Engineer: The nanobody covers a mostly helical surface, hydrophobic with charged residues alongside, on a Chengkuizengella helix-turn-helix conjugative transposon-like domain-containing protein.

Target: MQKEGNSNHTSEDRYFLTLVEKAKTGDKESMNEILQLFEEDILKLIKYIPMPREDANQALITEFLSLILEEPKKN

Starting binder: EVQLVESGGGLVQAGESLRLSCAASGSTSFIFTTGWYRQPPGKQREGVAAITFFGSTLYAESVKGRFAISKANAKNTVYLQMNSLRPEDTAVYYCKVDRFSREYWGQGTQVTVSS

In silico complex, binder last:
Amino acid sequence: MQKEGNSNHTSEDRYFLTLVEKAKTGDKESMNEILQLFEEDILKLIKYIPMPREDANQALITEFLSLILEEPKKN
Amino acid sequence: EVQLVESGGGLVQAGESLRLSCAASGSTSFIFTTGWYRQPPGKQREGVAAITFFGSTLYAESVKGRFAISKANAKNTVYLQMNSLRPEDTAVYYCKVDRFSREYWGQGTQVTVSS
């Protein structure tokens, strides 16, 4: 998207962090967008989980969102 | 953009150990998986070990119990500790990072294990 330089890295990070902040307030569109950003990454792991594909996908998504959103159960 | 630099390769005797490093720079937040791959002479590249965002590790059967992958988050560096090396571990070792559904590869580091 942007060219070159140190600031290119921070723009993508800021966009992603904005999505995370919105998702923490319950915004479902932001949550879906986070999942789309990692879709291929998650798919690559599914094949190493000894479960039906749909169950493995659901388990990975649940655990991923729990970690990314820092579920408020402890903080 | 993620840039990866592998280091730590070299020539060692069978039974010895090496520790490879993969230093990541650029856009390194939220890396999903870092993995080590190797290409033995005359063979196709194969997966060796990976560490995921969840902290779980994956290993090829041929290296289980001998190799250990670990991560130093503060340094954006992933390590591959290779113990009990065998001549068949001889290969170019590559680091790969998955981030935001894109793959990034290092240039590779040569590991040669002589008998």
């Amino acid at each position: 998207m942007q060219k070159e330089g140190n600031s290119n890295h921070t723009s993508e990070d800021r966009y992603f962090l904005t999505l995370v902040e919105k998702a923490k307030t319950g915004d479902k569109e932001s949550m879906n967008e986070i999942l789309q950003l990692f879709e291929e990454d998650i798919l690559k792991l599914i094949k190493y989980i000894p479960m039906p594909r749909e169950d493995a996908n659901q388990a990975l998504i649940t655990e991923f969102l729990s970690l990314i959103l820092e579920e408020p159960k402890k903080n | 953009e993620v840039q990866l630099v592998e280091s730590g390769g070299g020539l060692v005797q069978a039974g010895e150990s090496l520790r490879l490093s993969c230093a990541a720079s650029g856009s390194t937040s939220f890396i999903f998986t870092t993995g080590w791959y190797r290409q033995p002479p005359g063979k196709q590249r194969e997966g060796v070990a990976a560490i995921t965002f969840f902290g779980s590790t994956l290993y090829a059967e041929s290296v289980k119990g001998r190799f250990a992958i670990s991560k130093a988050n503060a340094k954006n560096t992933v390590y591959l500790q290779m113990n009990s090396l065998r001549p068949e571990d001889t290969a170019v070792y590559y680091c790969k990072v998955d981030r935001f559904s894109r793959e990034y590869w290092g240039q590779g580091t040569q590991v040669t294990v002589s008998s």

Analyst: Every structure and outcome here is a computed prediction, not a measurement. Numbering is sequential along each chain, with no antibody scheme.

Engineer: Suppose the binder takes G to D at position 26, which has no steady contact, and L to H at 58, which rests on target Y48. Is that a predicted upgrade?

Analyst: No, a large downgrade, with no reliable pose. Losing leucine's hydrophobic contact may matter, but either replacement could be responsible.

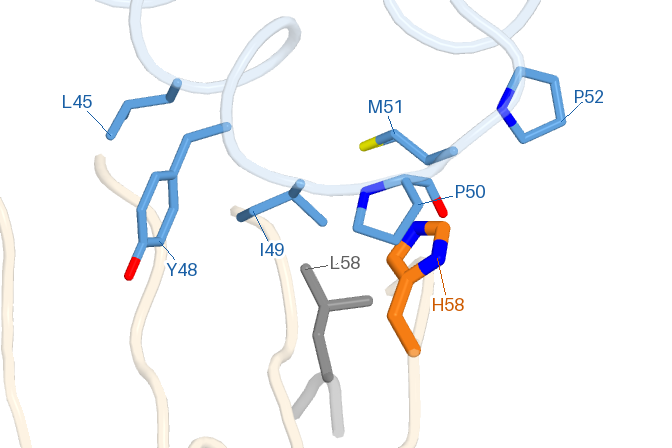
L to H at 58 near target Y48, with the old side chain gray, the new orange and target residues blue. Dashes in these pictures mark polar contacts in a single prediction; a bond that most other predictions lack is treated as absent in the text.

Engineer: Binder S27 hydrogen-bonds to target H9, and S29 grazes target D13. Do S to E at 27 and S to P at 29 strengthen binding?

Analyst: No, predicted binding weakens. E27 only brushes target N8, and the pose shifts, taking binder F32 off target I42 and L45. Those lost contacts plausibly contribute.

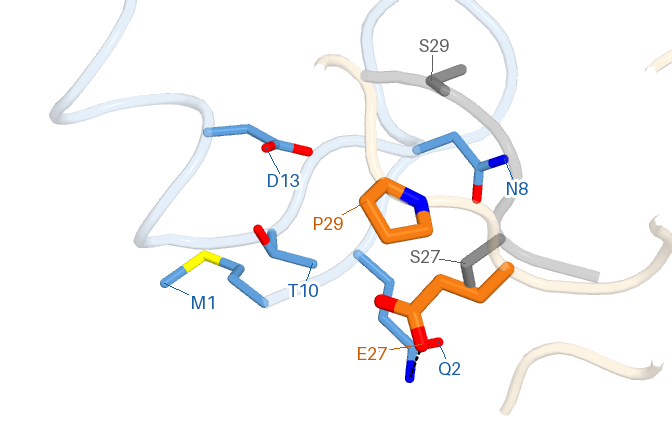
S to E at 27 and S to P at 29 near target N8 and D13, old binder overlaid on the new pose.

Engineer: Binder F30 touches target F16, L17 and I68, while F32 sits among target F38, D41, I42, L45 and F64. Do F to M at 30 and F to W at 32 leave binding unchanged?

Analyst: No, predicted binding falls sharply, and placement becomes uncertain. Tryptophan may be too bulky, though its effect isn't isolated.

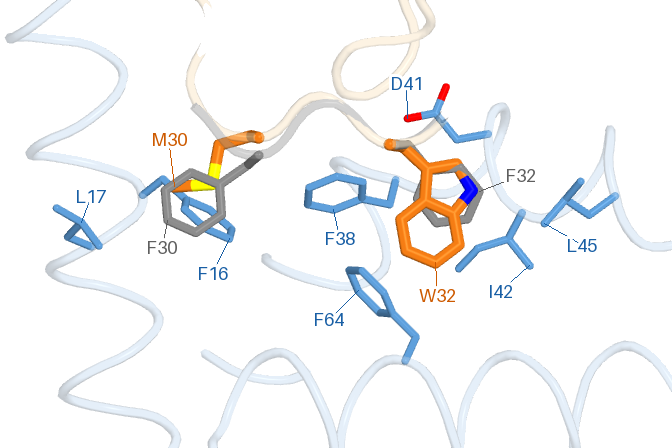
F to M at 30 and F to W at 32 near target F16 and F38, overlaid on the earlier pose.

Engineer: Binder F53 lies against target F64, L67 and I68. With F to M at 53, is predicted binding stronger or weaker?

Analyst: Stronger, making this the running best. Methionine keeps F64 and L67, and its flexible chain may fit them more comfortably.

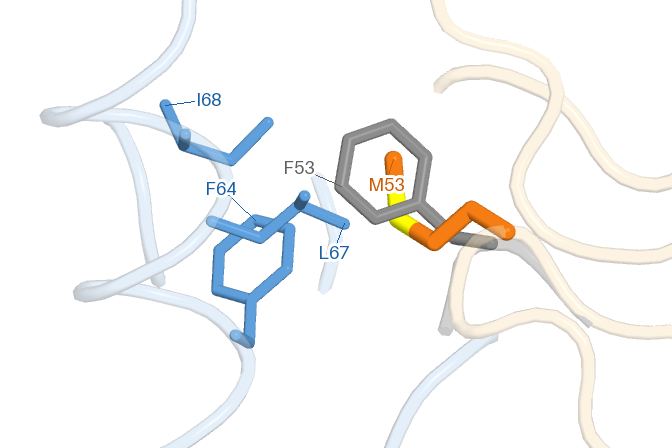
F to M at 53 beside target F64, L67 and I68.

Engineer: This step combines F to P at 32, in that hydrophobic cluster, with F to H at 100, which touches target E12, F16 and F38. Does it bring stronger binding than the running best?

Analyst: No, modelled binding weakens greatly, without a dependable pose. Both replacements remove phenyl rings that probably anchor the binder.

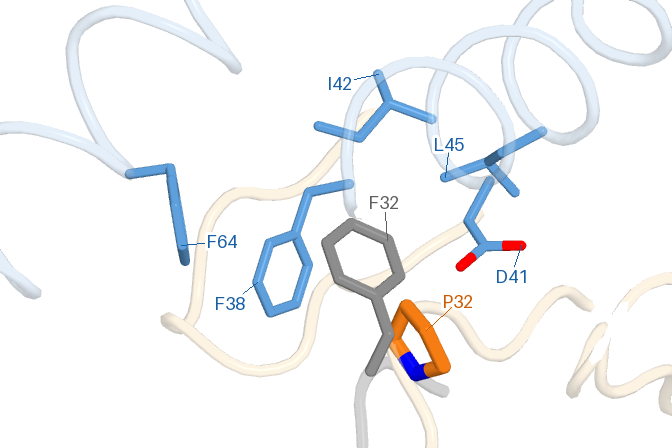
F to P at 32 among target F38, I42 and F64.

Engineer: Suppose the ring facing target F38 and F64 changes alone, F to Y at 32. An upgrade?

Analyst: No, a large predicted downgrade, with no trustworthy placement. This greasy site seemingly cannot accommodate even an added hydroxyl.

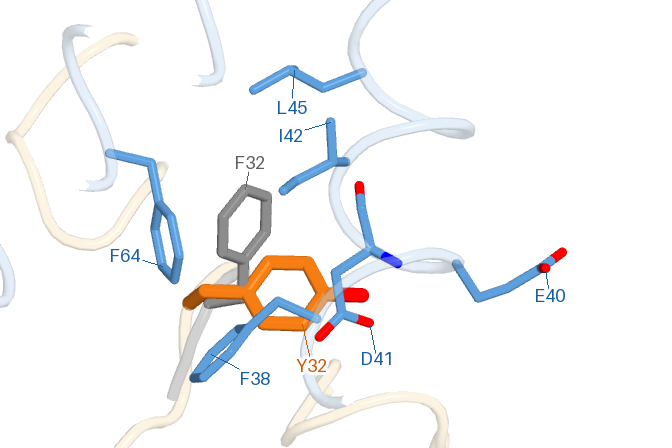
F to Y at 32 near target F38 and F64, overlaid on the earlier pose.

Engineer: Binder R99 forms salt bridges with target E12 and D13. Does R to E at 99 strengthen binding?

Analyst: No, predicted binding is far weaker and the pose uncertain. Glutamate likely repels those acidic residues.

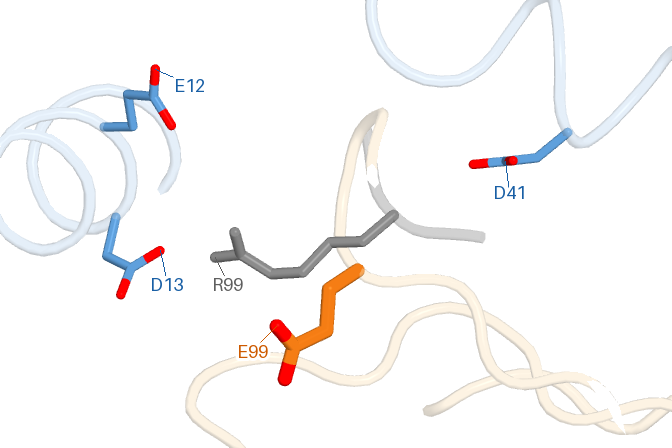
R to E at 99 near target E12 and D13.

Engineer: Binder D98 pairs with target K44 but sits near the like-charged D41. Do D to T at 98 and G to L at the unengaged position 26 leave binding unchanged?

Analyst: No, computed binding drops steeply. L26 reaches target H9, while T98 merely grazes D41. Losing the salt bridge may outweigh any relief from repulsion, though leucine could also hurt.

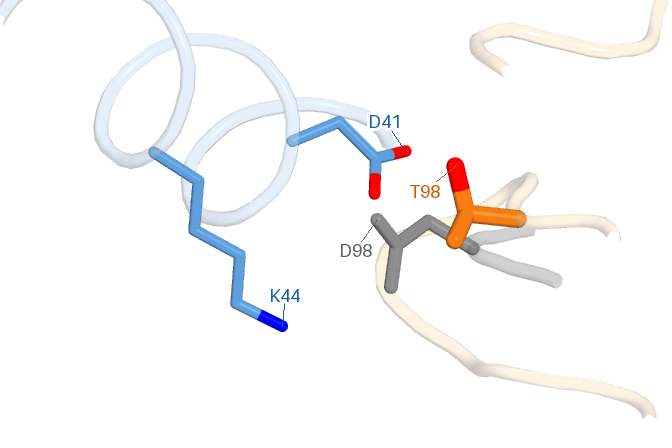
D to T at 98 near target D41 and K44.

Engineer: Binder F54 covers target L60, E63, F64 and L67. With G replacing that F at 54, stronger or weaker?

Analyst: Far weaker, by prediction. Glycine only skims E63 and L67, presumably leaving the hydrophobic patch uncovered.

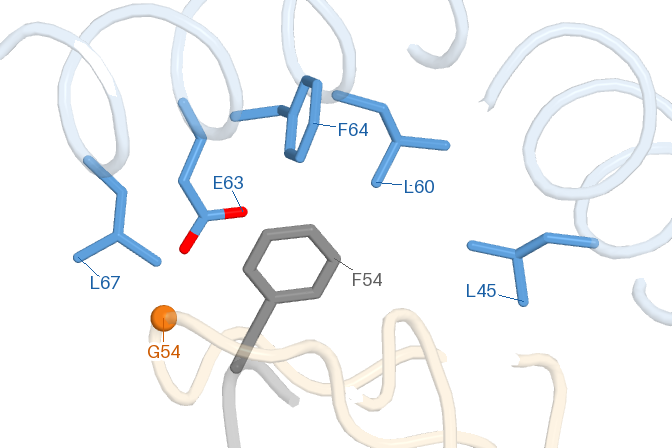
F to G at 54 near target L60, F64 and L67.

Engineer: Take T to A at 28, which has no steady contact, and R to K at 99, which bridges target E12 and D13. Does that bring stronger binding?

Analyst: Yes, predicted binding strengthens, and both carry forward. A28 stays unengaged, K99 bridges only D13, and binder F30 gains contact with D13. The contacts alone don't explain the gain.

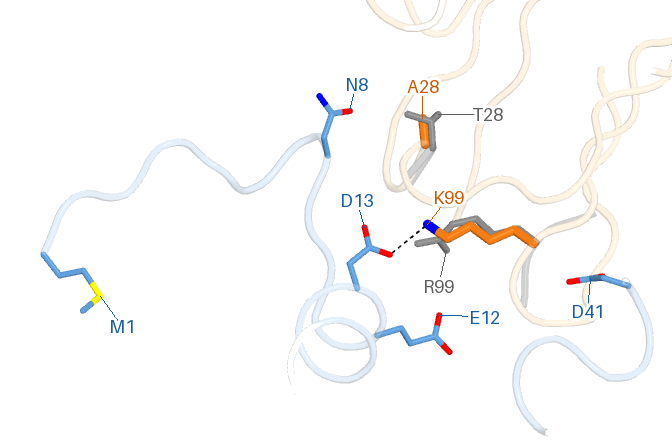
R to K at 99 and T to A at 28 near target N8, E12 and D13.

Engineer: Suppose that partner of target D13 reverts, K to R at 99, keeping A28. An upgrade?

Analyst: No, a large predicted downgrade. The bridge to target E12 returns, but binder F30 leaves D13. Lysine itself matters in this background, perhaps because its smaller tip leaves F30 room.

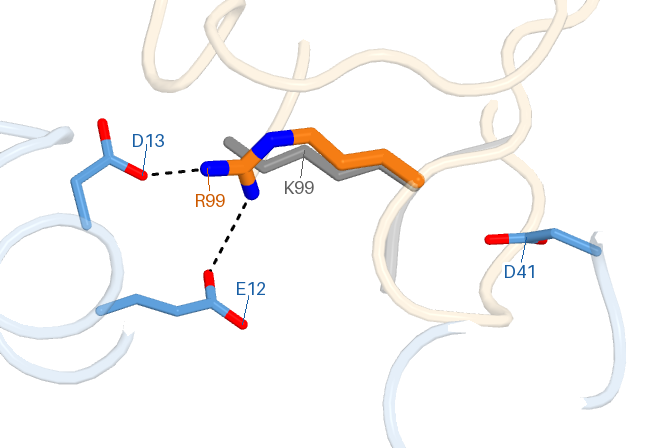
K to R at 99 near target E12 and D13.

Engineer: Binder G26 now grazes target S7, and F100 touches target E12, F16, L37 and F38. Do G to S at 26 and F to H at 100 leave binding unchanged?

Analyst: No, expected binding plunges, with no reliable pose. Histidine may be too polar here, although it never appears alone.

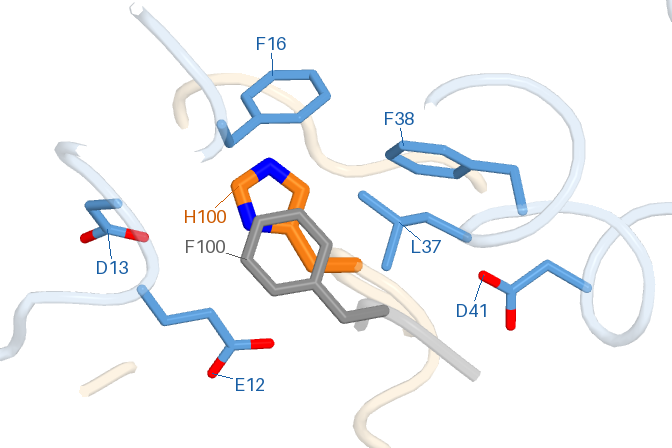
F to H at 100 near target F16, L37 and F38.

Engineer: What about F to Y at 54, on target L60, E63, F64 and L67: stronger or weaker?

Analyst: Neither; predicted binding is about equal, so F54 stays. Tyrosine reaches target L45 and hydrogen-bonds to L60's backbone, while binder M53 loses L67. These changes may cancel.

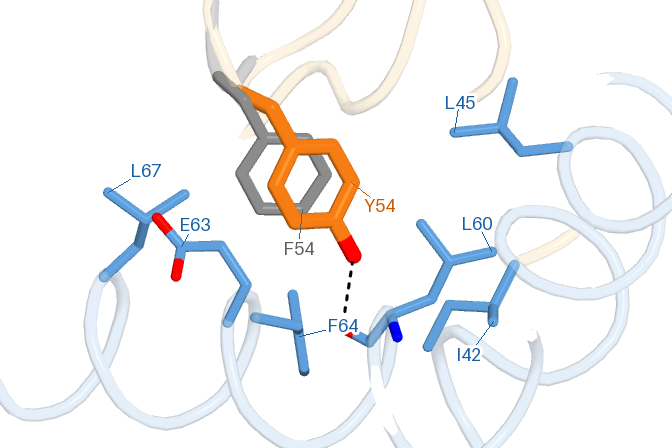
F to Y at 54 near target L45, L60 and L67.

Engineer: Binder S29 brushes target N8 and D13, and F100 still rests on target F16 and F38. Do S to F at 29 and F to W at 100 bring stronger binding?

Analyst: No, modelled binding is much weaker, and no convincing pose emerges. Either larger side chain might crowd the interface.

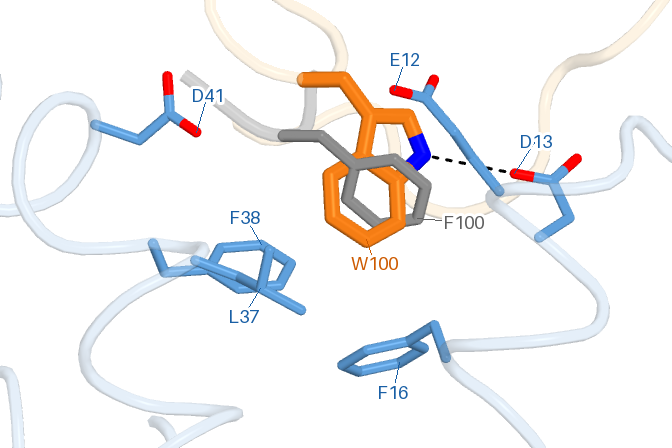
F to W at 100 near target F16 and F38.

Engineer: Suppose a step makes G to N at 55, which lacks steady contact, and L to I at 58, on target Y48. An upgrade?

Analyst: Yes, a predicted upgrade, and both join the running best. N55 stays unengaged, I58 keeps Y48, and binder F100 gains target D13. Subtle loop repositioning is possible, but neither replacement earns separate credit.

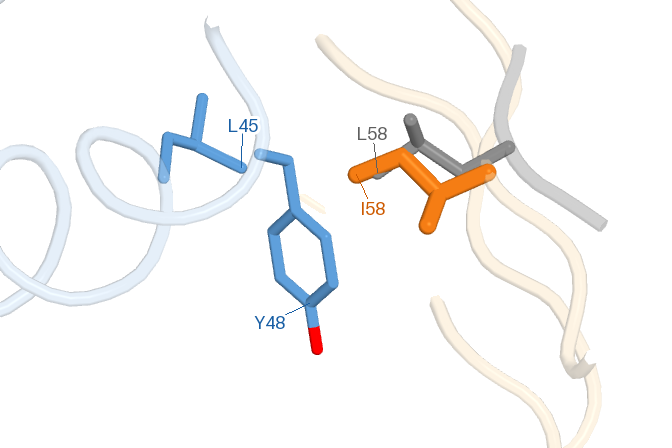
L to I at 58 near target L45 and Y48.

Engineer: Binder F30 touches target D13, F16 and L17, and F32 occupies the cluster around target I42. Do F to Y at 30 and F to I at 32 strengthen binding?

Analyst: No, predicted binding gets far weaker despite new contacts elsewhere. Y30 keeps F16 but moves to target I68 and P72, while I32 misses I42. Poorer filling of either site could explain it.

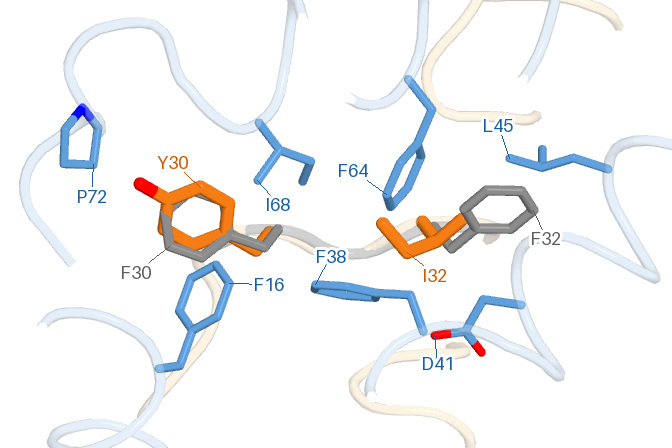
F to Y at 30 and F to I at 32 near target F16, F38 and P72, old binder overlaid on the new pose.

Engineer: Which design is best overall?

Analyst: The one carrying A28, M53, N55, I58 and K99. It has a confidently modelled interface and far better predicted binding than the start.

Final binder: EVQLVESGGGLVQAGESLRLSCAASGSASFIFTTGWYRQPPGKQREGVAAITMFNSTIYAESVKGRFAISKANAKNTVYLQMNSLRPEDTAVYYCKVDKFSREYWGQGTQVTVSS

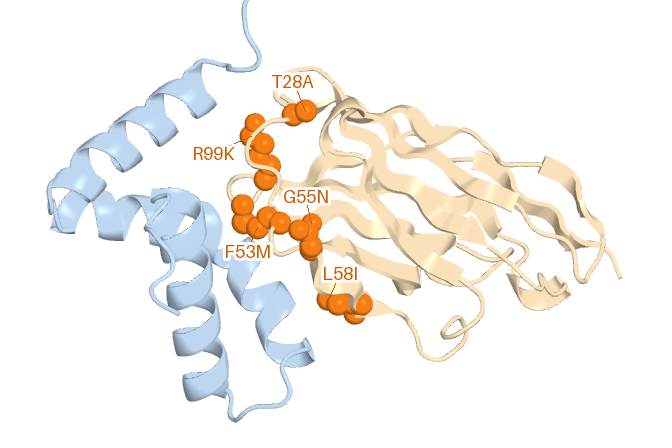
The final complex, target pale blue and binder pale orange, with replaced side chains as orange spheres.

Engineer: What does this target want from a binder?

Analyst: The predictions favor phenylalanines at binder positions 30, 32 and 100, over the hydrophobic surface around target F16 and F38, with the clearest evidence at 32. They favor methionine at 53, phenylalanine or tyrosine at 54, and probably an aliphatic side chain at 58 against target Y48.

Around that core, they favor binder K99 facing target D13, and retain binder D98 and E103 beside target K44, along with binder S101's hydrogen bonds to the target backbone. They disfavor a hydroxyl at 32, glycine at 54, and glutamate or arginine in place of lysine at 99. Paired replacements also caution against reshaping the rings at 30, 32 and 100 or removing the charge at 98.